# Antibody variants against a J domain-containing protein

The target is a J domain-containing protein from an Aquificota bacterium.

Target sequence (residues cited without a prefix): MKYSEFIEAVELLGVPPGTSLEGVKEVYRRRVKEGNYRDLAELNRAYRLVVEFCSHYPFGFSKEEFYKAFPEEAVRDGFYNHPLWEGG

Starting Fv (heavy chain H: and light chain L:, each numbered sequentially): VH: EVQLVESGGGLVQPGGSLRLSCAASGFTFSDYYMNWVRQAPGKGLEWVSYINRSGTTTYYADSVKGRFTISRDNAKNSLYLQMNSLRAEDTAVYYCAREDLVEIDDVYYSKLGYWGQGTLVTVSS VL: DIVMTQSPLSLPVTPGEPASISCRSSQSLLDYNGINLLDWYLQKPGQSPQLLIYLASNRASGVPDRFSGSGSGTDFTLKISRVEAEDVGVYYCMQTLKGTTFGQGTRLEIK

Predicted structure:
Amino acid sequence: MKYSEFIEAVELLGVPPGTSLEGVKEVYRRRVKEGNYRDLAELNRAYRLVVEFCSHYPFGFSKEEFYKAFPEEAVRDGFYNHPLWEGG
Amino acid sequence: EVQLVESGGGLVQPGGSLRLSCAASGFTFSDYYMNWVRQAPGKGLEWVSYINRSGTTTYYADSVKGRFTISRDNAKNSLYLQMNSLRAEDTAVYYCAREDLVEIDDVYYSKLGYWGQGTLVTVSS
Amino acid sequence: DIVMTQSPLSLPVTPGEPASISCRSSQSLLDYNGINLLDWYLQKPGQSPQLLIYLASNRASGVPDRFSGSGSGTDFTLKISRVEAEDVGVYYCMQTLKGTTFGQGTRLEIK
């Protein structure tokens, strides 16, 4: 997969930055349900390219990454004795 | 039982218009994408047009683009094909076909699983 | 545009013998998931088309197991292991990778 193919797939599927893998799947299913595509094969290719990217993404399994995925758990843990960075 | 019944075919002069209908029964019509496929006498199949569930997305073969309009009325379980500026080469049996989805590993694929009996359109002087 | 070419165009067969129909596409029909976007239809005399095989090798509901599909990429084959009188008609392949295009058809006839 080339980057140019990947970014075109992201744009075609319509997934914004910050979309989780579950969010990518939901966008795909909604597009199929609505029938809002030129060719189903084209939508399927875009979906597969984005999922492939997600499947190859190396996770750090850090506390920061965990709370990014589950921000309510950061709140539930209740004790930001060392508050998380909000770096851009 | 899934049933698709086309109507509205007939004899028309070149440049004329016809409106085809397809009445659907035995399934929830609004859940399915629909297609028109035609067959000239003694010839093969040619895909004509597609419409999504809500009727908001449509596609046409180049041979009919700008002359034919696909539409649907989900409250009436009906599919339509408005055919304008008809030409002799539009002479064919017109079939409506239901597009069914099949899921393989969370990816959807389509097939034309159910077809009507067809209605004949003859464009002749 | 994707061009679909069938061969033979006419296929006379003795009942009980096998039949093989070829479909060739101008472009690969293999999608990114390894699925071939190629379907087969049968139109019996005086009837509308009916789906036989979808995605190259999957039999549609109610289709006898004497029908099988194979092939990948640009070359596809429909096989009938033992032809019966009811199998008479015109067989069409169809691609859905880019738009929708049928082959020109293969007429199967009983000798």
């Amino acid at each position: 997969m080339k980057y140019s193919e990947f970014i075109e797939a992201v744009e075609l599927l319509g997934v914004p930055p910050g979309t989780s893998l579950e969010g990518v799947k939901e966008v795909y299913r909604r597009r199929v349900k609505e029938g809002n595509y030129r060719d189903l094969a084209e939508l399927n290719r875009a979906y597969r390219l984005v999922v492939e990217f997600c499947s190859h993404y190396p996770f750090g399994f850090s506390k920061e990454e965990f709370y990014k995925a589950f921000p309510e758990e950061a709140v539930r843990d209740g004790f930001y004795n060392h508050p998380l960075w909000e770096g851009g | 039982e899934v049933q698709l019944v086309e109507s509205g075919g007939g004899l028309v002069q070149p440049g004329g218009s016809l409106r085809l209908s397809c009445a659907a029964s035995g399934f929830t019509f609004s859940d399915y994408y629909m297609n028109w496929v035609r067959q000239a006498p003694g010839k093969g199949l040619e895909w004509v047009s597609y419409i999504n569930r809500s009727g908001t997305t449509t596609y046409y073969a180049d041979s009919v683009k700008g002359r034919f309009t696909i539409s649907r009325d989900n409250a009436k379980n009906s599919l339509y094909l408005q055919m304008n500026s008809l030409r002799a080469e539009d002479t064919a049996v017109y079939y409506c076909a239901r597009e069914d989805l099949v899921e393989i590993d969370d990816v959807y694929y389509s097939k034309l699983g159910y077809w009507g009996q067809g209605t004949l359109v003859t464009v002749s002087s | 545009d994707i061009v679909m070419t069938q061969s033979p165009l006419s296929l006379p067969v003795t009942p009980g013998e096998p039949a093989s129909i070829s479909c060739r596409s101008s472009q690969s029909l293999l999608d990114y998931n390894g699925i071939n976007l190629l379907d087969w239809y049968l139109q019996k005399p005086g009837q509308s088309p009916q789906l036989l095989i979808y995605l190259a090798s999957n039999r549609a509901s109610g289709v006898p197991d004497r029908f099988s599909g194979s092939g990948s990429g640009t070359d596809f084959t429909l096989k009938i292991s033992r032809v019966e009188a009811e199998d008479v008609g015109v067989y069409y392949c169809m691609q859905t990778l880019k738009g929708t295009t049928f082959g020109q058809g293969t007429r199967l006839e009983i000798k």

All structures and binding outcomes here come from computed models of the complex, not from measurement.

## 1. L:Y32F

Against the starting design, which is the first reference, L:Y32F leaves predicted affinity about the same. In CDR-L1, L:Y32 packs against the target's helical R48, L49 and E52 and hydrogen-bonds to E52. Phenylalanine lacks the hydroxyl and keeps only the R48 contact, while H:Y33 gains packing with E34. The E52 bond therefore seems dispensable, but the swap offers no gain and is not kept.

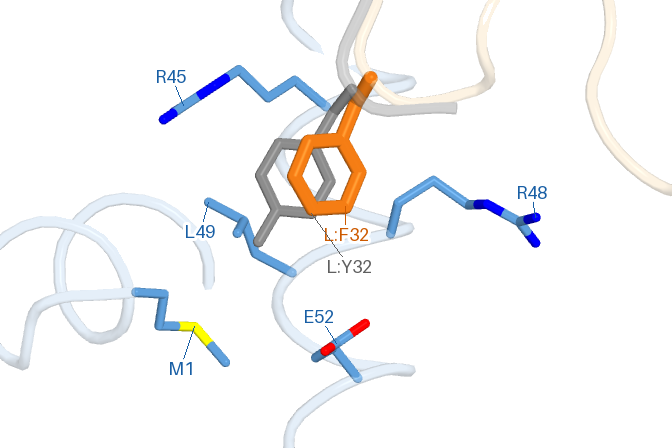
L:Y32F near R45, R48, L49 and E52, with the old side chain in gray, the new one in orange and target residues in blue. Each close-up shows one of several predicted models, with close polar atoms joined by dashes; a bond that most other predictions lack is treated as absent in the text.

## 2. L:Y32R/L:K98D

Predicted affinity is lower with L:Y32R/L:K98D, so the reference stays. L:R32 forms a salt bridge with E52 and still lies against R48 and L49, but it brings positive charge close to R45. In CDR-L3, L:K98 only grazes D39, and aspartate makes no steady contact. Elsewhere, H:N52 loses its hold on E34 and G35, and H:Y33 shifts its backbone partner from V32 to G35. Charge repulsion at either swapped position could contribute.

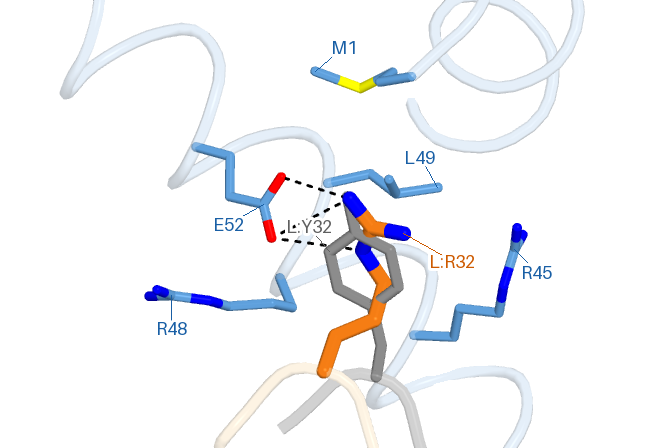
L:Y32R with R45, R48, L49 and E52.

## 3. H:N52R

H:N52R makes predicted affinity much lower and is discarded. In CDR-H2, the compact H:N52 hydrogen-bonds to the E34 backbone and nestles against G35, where a target helix gives way to a loop. With arginine, the complex cannot be modelled reliably, so there are no new contacts to read. A long, charged side chain may simply not fit so close to the target's main chain.

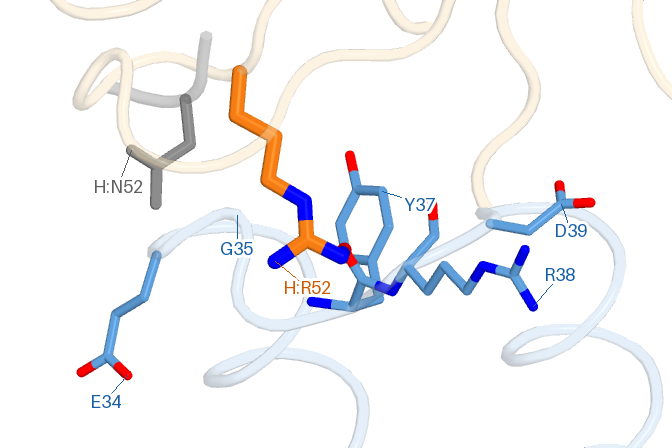
H:N52R with E34, G35, Y37, R38 and D39.

## 4. H:L101D/L:L97D

The H:L101D/L:L97D variant has much lower predicted affinity and is also dropped. H:L101 in CDR-H3 lightly touches V32 and L40, while L:L97 in CDR-L3 brushes D39 and A41. The variant yields no dependable binding arrangement. Aspartate is costly to strip of water beside nonpolar residues, and one near D39 could also be repelled. Either swap, or both, may be responsible.

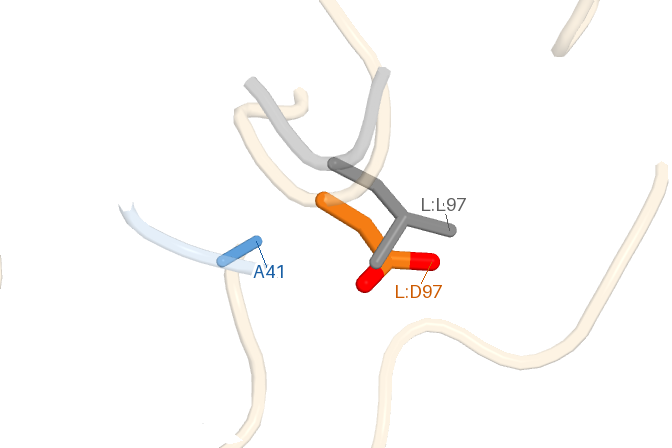
L:L97D beside A41.

## 5. H:R53M/H:Y109H

With H:R53M/H:Y109H, predicted affinity is lower and the reference stands. H:R53 in CDR-H2 packs against K33 and hydrogen-bonds to its backbone, whereas methionine retains only the packing. In CDR-H3, histidine at H:109 skims L40 and N44 just as tyrosine does, and H:Y33 gains contacts with G35 and Y37. The lost backbone bond might matter, but so might a role for H:Y109 in supporting its loop.

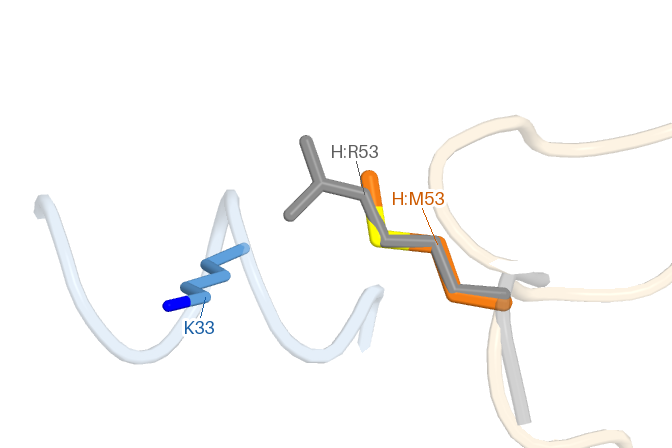
H:R53M beside K33.

## 6. H:Y108F/L:T100K

Predicted affinity is higher for H:Y108F/L:T100K, which becomes the reference. H:Y108 in CDR-H3 hydrogen-bonds through its backbone to Y28 and N44 and packs against Y28 and V32. Phenylalanine preserves all of this and adds packing with R29, which also forms salt bridges with H:E103 and H:D106. At L:100 in CDR-L3, neither threonine nor lysine makes steady target contact.

A ring without a hydroxyl may settle better on this helical surface and bring the acidic loop residues toward R29. However, the swaps are not tested separately, so an indirect contribution from L:K100 remains possible.

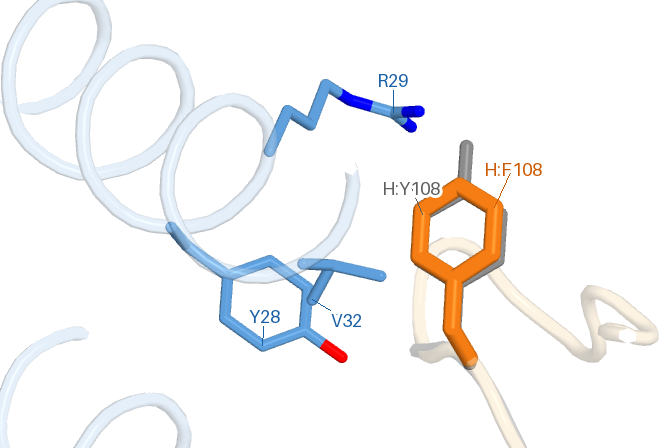
H:Y108F with Y28, R29 and V32.

## 7. H:Y33P

H:Y33P gives higher predicted affinity and is carried forward in the new reference. In CDR-H1, H:Y33 hydrogen-bonds to the backbones of V32 and K33 and packs against E34 and G35. Proline gives these up and only grazes G35.

Meanwhile, CDR-H2 rearranges its contacts. H:R53 trades K33 packing for E34 packing and a main-chain hydrogen bond to E34, H:T57 bonds to N36, and H:N52 loses its bond to the E34 backbone. Removing the bulky ring plausibly lets CDR-H2 seat better. A residue with many contacts is not necessarily the best choice for its position.

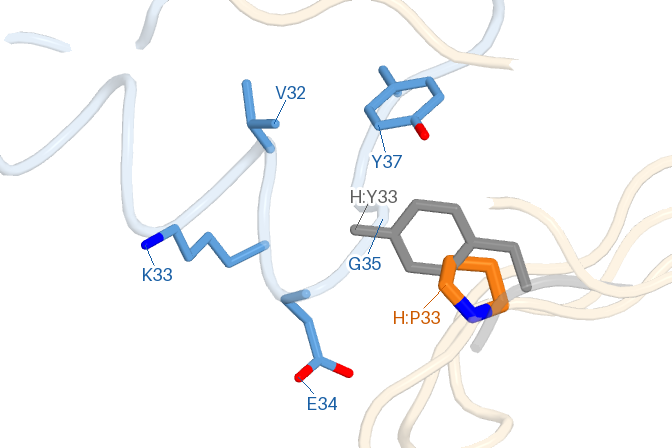
H:Y33P with V32, K33, E34, G35 and Y37.

## 8. L:K98N

Predicted affinity holds steady with L:K98N, which is not adopted. Lysine and asparagine both make only glancing contact with D39. Positive charge here seems to add little, even near an acid, as might be expected for a side chain left largely in water.

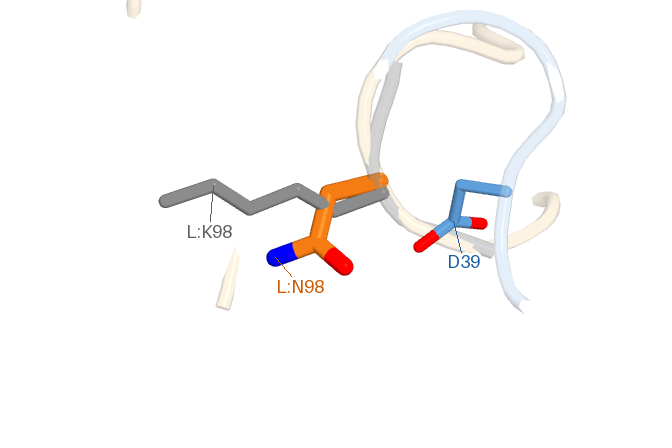
L:K98N beside D39.

## 9. H:Y59F

H:Y59F makes no clear difference to predicted affinity, so tyrosine stays. Both rings pack against the target's loop residues Y37 and R38 from CDR-H2, although the variant loses a hydrogen bond between H:E99 and Y37. The hydroxyl at H:59 appears unnecessary in this reference.

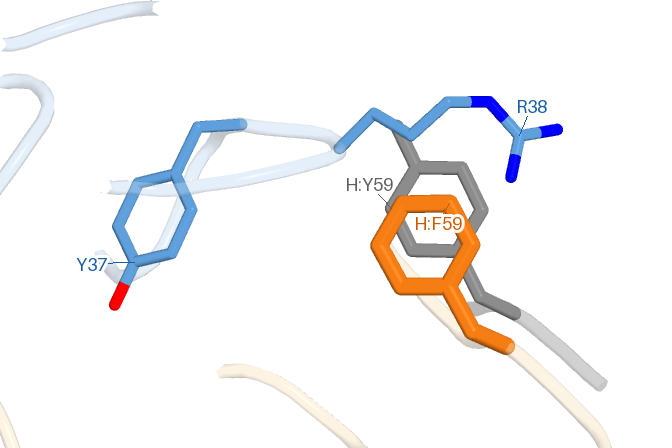
H:Y59F with Y37 and R38.

## 10. H:Y50P/L:L97V

The H:Y50P/L:L97V pair leaves predicted affinity essentially unchanged and is set aside. Proline removes the hydrogen bond from H:Y50, in CDR-H2, to the G35 backbone. L:V97 brushes D39 and A41 as leucine does. H:L101 gains packing with K33 and L:L37 with A41, while H:Y59 loses it with Y37, so gains and losses may cancel. Valine's tolerance here fits a nonpolar preference at L:97, though variant 4 does not isolate the effect of aspartate.

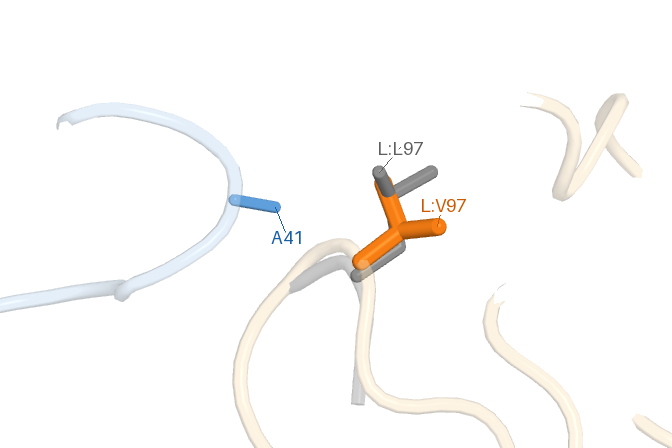
L:L97V beside A41.

## 11. H:S110I

For H:S110I, predicted affinity is on a par with the reference, which is retained. H:S110 in CDR-H3 scarcely reaches L40, whereas isoleucine packs against it. This looks like a favorable hydrophobic pairing, and the contacts do not explain why it brings no gain.

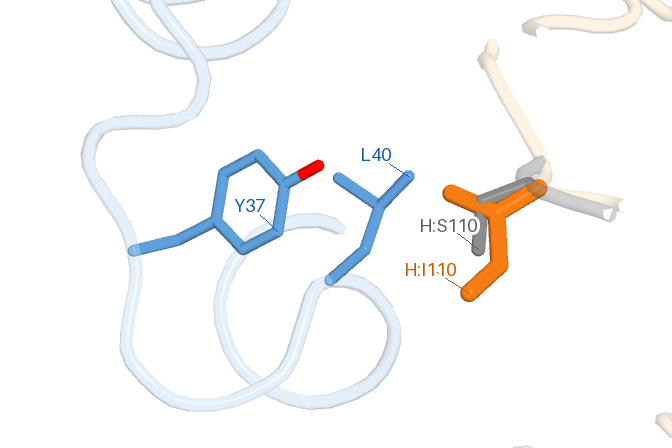
H:S110I with Y37 and L40.

## 12. H:R53V

Predicted affinity is similar after H:R53V, and arginine is kept. Valine loses the hydrogen bond to the K33 backbone but preserves both the packing and the main-chain bond with E34. H:N52 switches from the E34 side chain to its backbone, and H:S54 loses its bonds to E34. A main-chain bond needs no particular side chain, which may explain the tolerance. This also cautions against blaming variant 5 on the loss of arginine alone, although the reference has since changed.

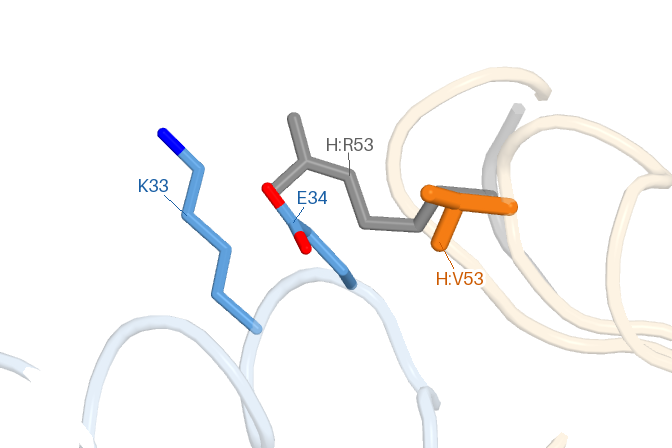
H:R53V with K33 and E34.

## 13. H:N52K/H:Y109N

H:N52K/H:Y109N results in much lower predicted affinity and is rejected. Lysine packs against G35 and N36 but loses the hydrogen bond H:N52 makes to E34. The bonds from H:S54 to E34 and H:T57 to N36 also disappear, while H:Y50 gains packing with Y37. H:N109, like tyrosine, only skims L40 and N44. Together with variant 3, this suggests that a long basic residue at H:52 disrupts CDR-H2, though H:Y109N may share the cost.

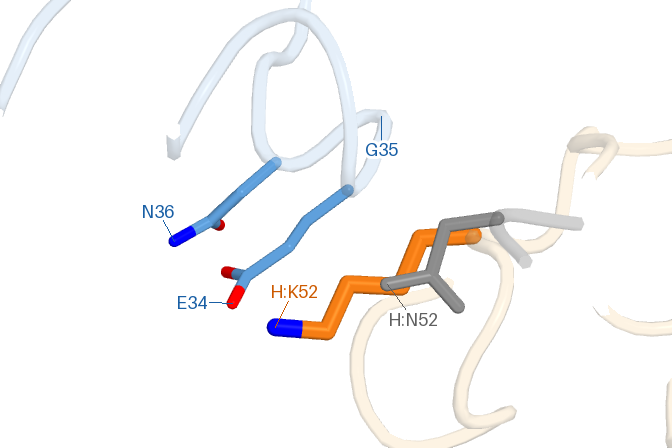
H:N52K with E34, G35 and N36.

## 14. L:T96S

Little changes in predicted affinity with L:T96S, and the reference remains. Threonine and serine at this CDR-L3 position both make only marginal contact with A41, so threonine's extra methyl group seems to contribute little.

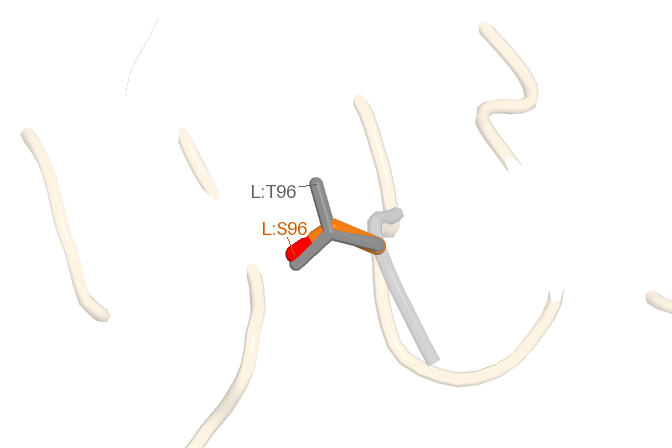
Close-up of L:T96S, with no target residue near enough to be drawn.

## 15. H:Y59Q/L:Y32W

The H:Y59Q/L:Y32W variant roughly matches the reference in predicted affinity and does not replace it. H:Q59 gives up packing with Y37, keeps it with R38, and hydrogen-bonds to the backbones of both. In this reference, L:Y32 packs against R45, R48 and L49 and bonds to E52. Tryptophan keeps only the R45 packing and adds a hydrogen bond from its own backbone to R48. Both positions may be exchanging contacts of similar value, or the swaps may offset each other.

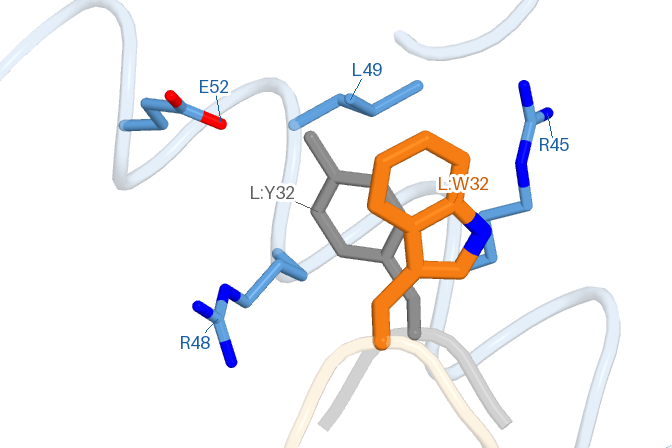
L:Y32W with R45, R48, L49 and E52.

## 16. H:S110D

H:S110D has no appreciable effect on predicted affinity, so serine stays. Aspartate packs against L40, as isoleucine does in variant 11. Since polar, hydrophobic and acidic residues fare alike, this contact probably carries little weight.

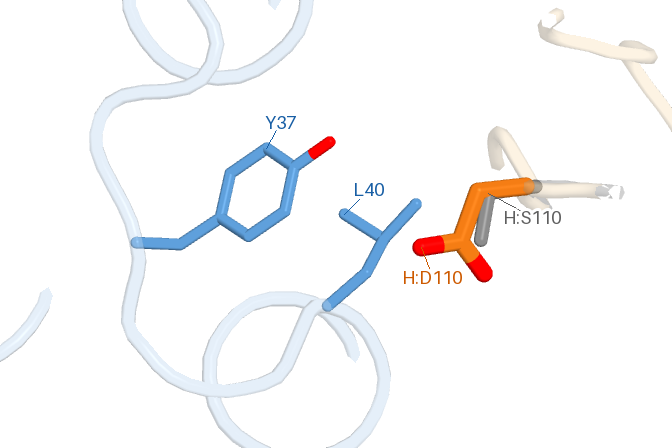
H:S110D with Y37 and L40.

## 17. H:N52F/L:Y32L

Predicted affinity is lower for H:N52F/L:Y32L, and neither swap is kept. H:F52 packs along K33, E34 and G35 but cannot make asparagine's side-chain hydrogen bond to E34. H:Y50 loses its bond to G35, and H:R53 loses its packing and main-chain bond with E34. L:L32 retains packing with R45, R48 and L49 but loses the E52 bond, which variant 1 suggests is dispensable. Crowding at H:52 is thus the likelier cause, although losing the ring at L:32 could also matter.

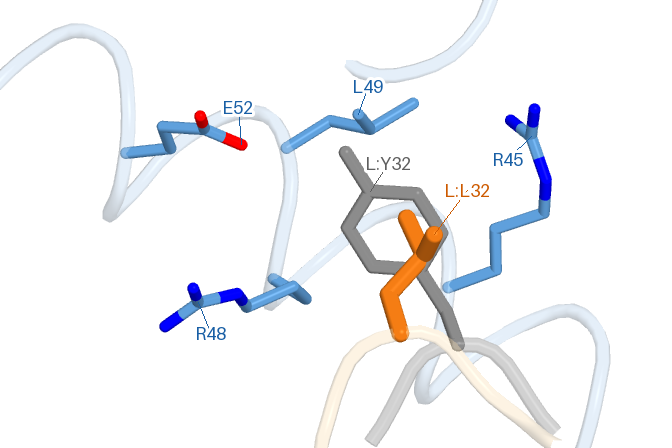
L:Y32L with R45, R48, L49 and E52.

## 18. H:E103Y/L:G99N

With H:E103Y/L:G99N, predicted affinity stays about level and the reference is unchanged. H:E103 in CDR-H3 only grazes R29 in this reference, and tyrosine does the same. In CDR-L3, L:N99 preserves glycine's hydrogen bond to D39, which comes from the binder's backbone. New contacts from H:L101 to K33 and H:D106 to Y47 bring no evident benefit. Neither position appears to depend strongly on its original side chain.

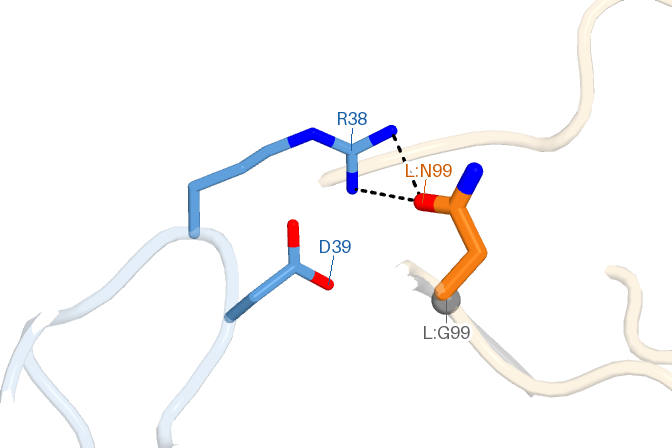
L:G99N with R38 and D39.

## The resulting design

The best design is variant 7, which combines H:Y33P/H:Y108F/L:T100K. Its predicted affinity is much higher than that of the starting Fv, and its interface is modelled with confidence.

Final sequence: VH: EVQLVESGGGLVQPGGSLRLSCAASGFTFSDYPMNWVRQAPGKGLEWVSYINRSGTTTYYADSVKGRFTISRDNAKNSLYLQMNSLRAEDTAVYYCAREDLVEIDDVFYSKLGYWGQGTLVTVSS VL: DIVMTQSPLSLPVTPGEPASISCRSSQSLLDYNGINLLDWYLQKPGQSPQLLIYLASNRASGVPDRFSGSGSGTDFTLKISRVEAEDVGVYYCMQTLKGKTFGQGTRLEIK

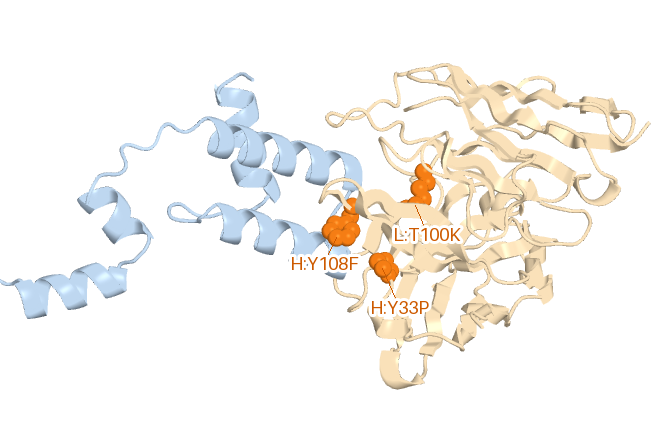
The final complex, with the target in pale blue, the binder in pale orange and side chains that differ from the start as orange spheres.

## What this target wants

On the target's helices, the predictions favor a nonpolar ring at H:108 lying against Y28, R29, V32 and K33, with its backbone bonded to Y28 and N44. That preference rests on a variant that also adds L:K100. Around it, acidic H:D106 pairs with R29, nonpolar H:L101 meets V32, and H:V107 packs against N44 and Y47. Near R45, R48 and L49, aromatic residues at L:32 hold predicted affinity, and L:N33 hydrogen-bonds to R48.

Along E34 to D39, the models favor a close fit with compact, polar side chains. Proline in place of tyrosine at H:33 appears to make room for H:N52, H:S54 and the H:R53 backbone to bond with E34, and for H:T57 to reach N36. H:59 can engage Y37 and R38 through either a ring or an amide, while L:99 holds D39 through its backbone.

The clearest thing to avoid is a long or bulky residue at H:52, since every replacement tried there accompanies lower predicted affinity. Paired swaps also argue, less decisively, against aspartate at H:101 or L:97, arginine at L:32, and replacing H:Y109. The swaps tried alone at H:110, L:96 and L:98 offer no predicted gain, even when they add a contact.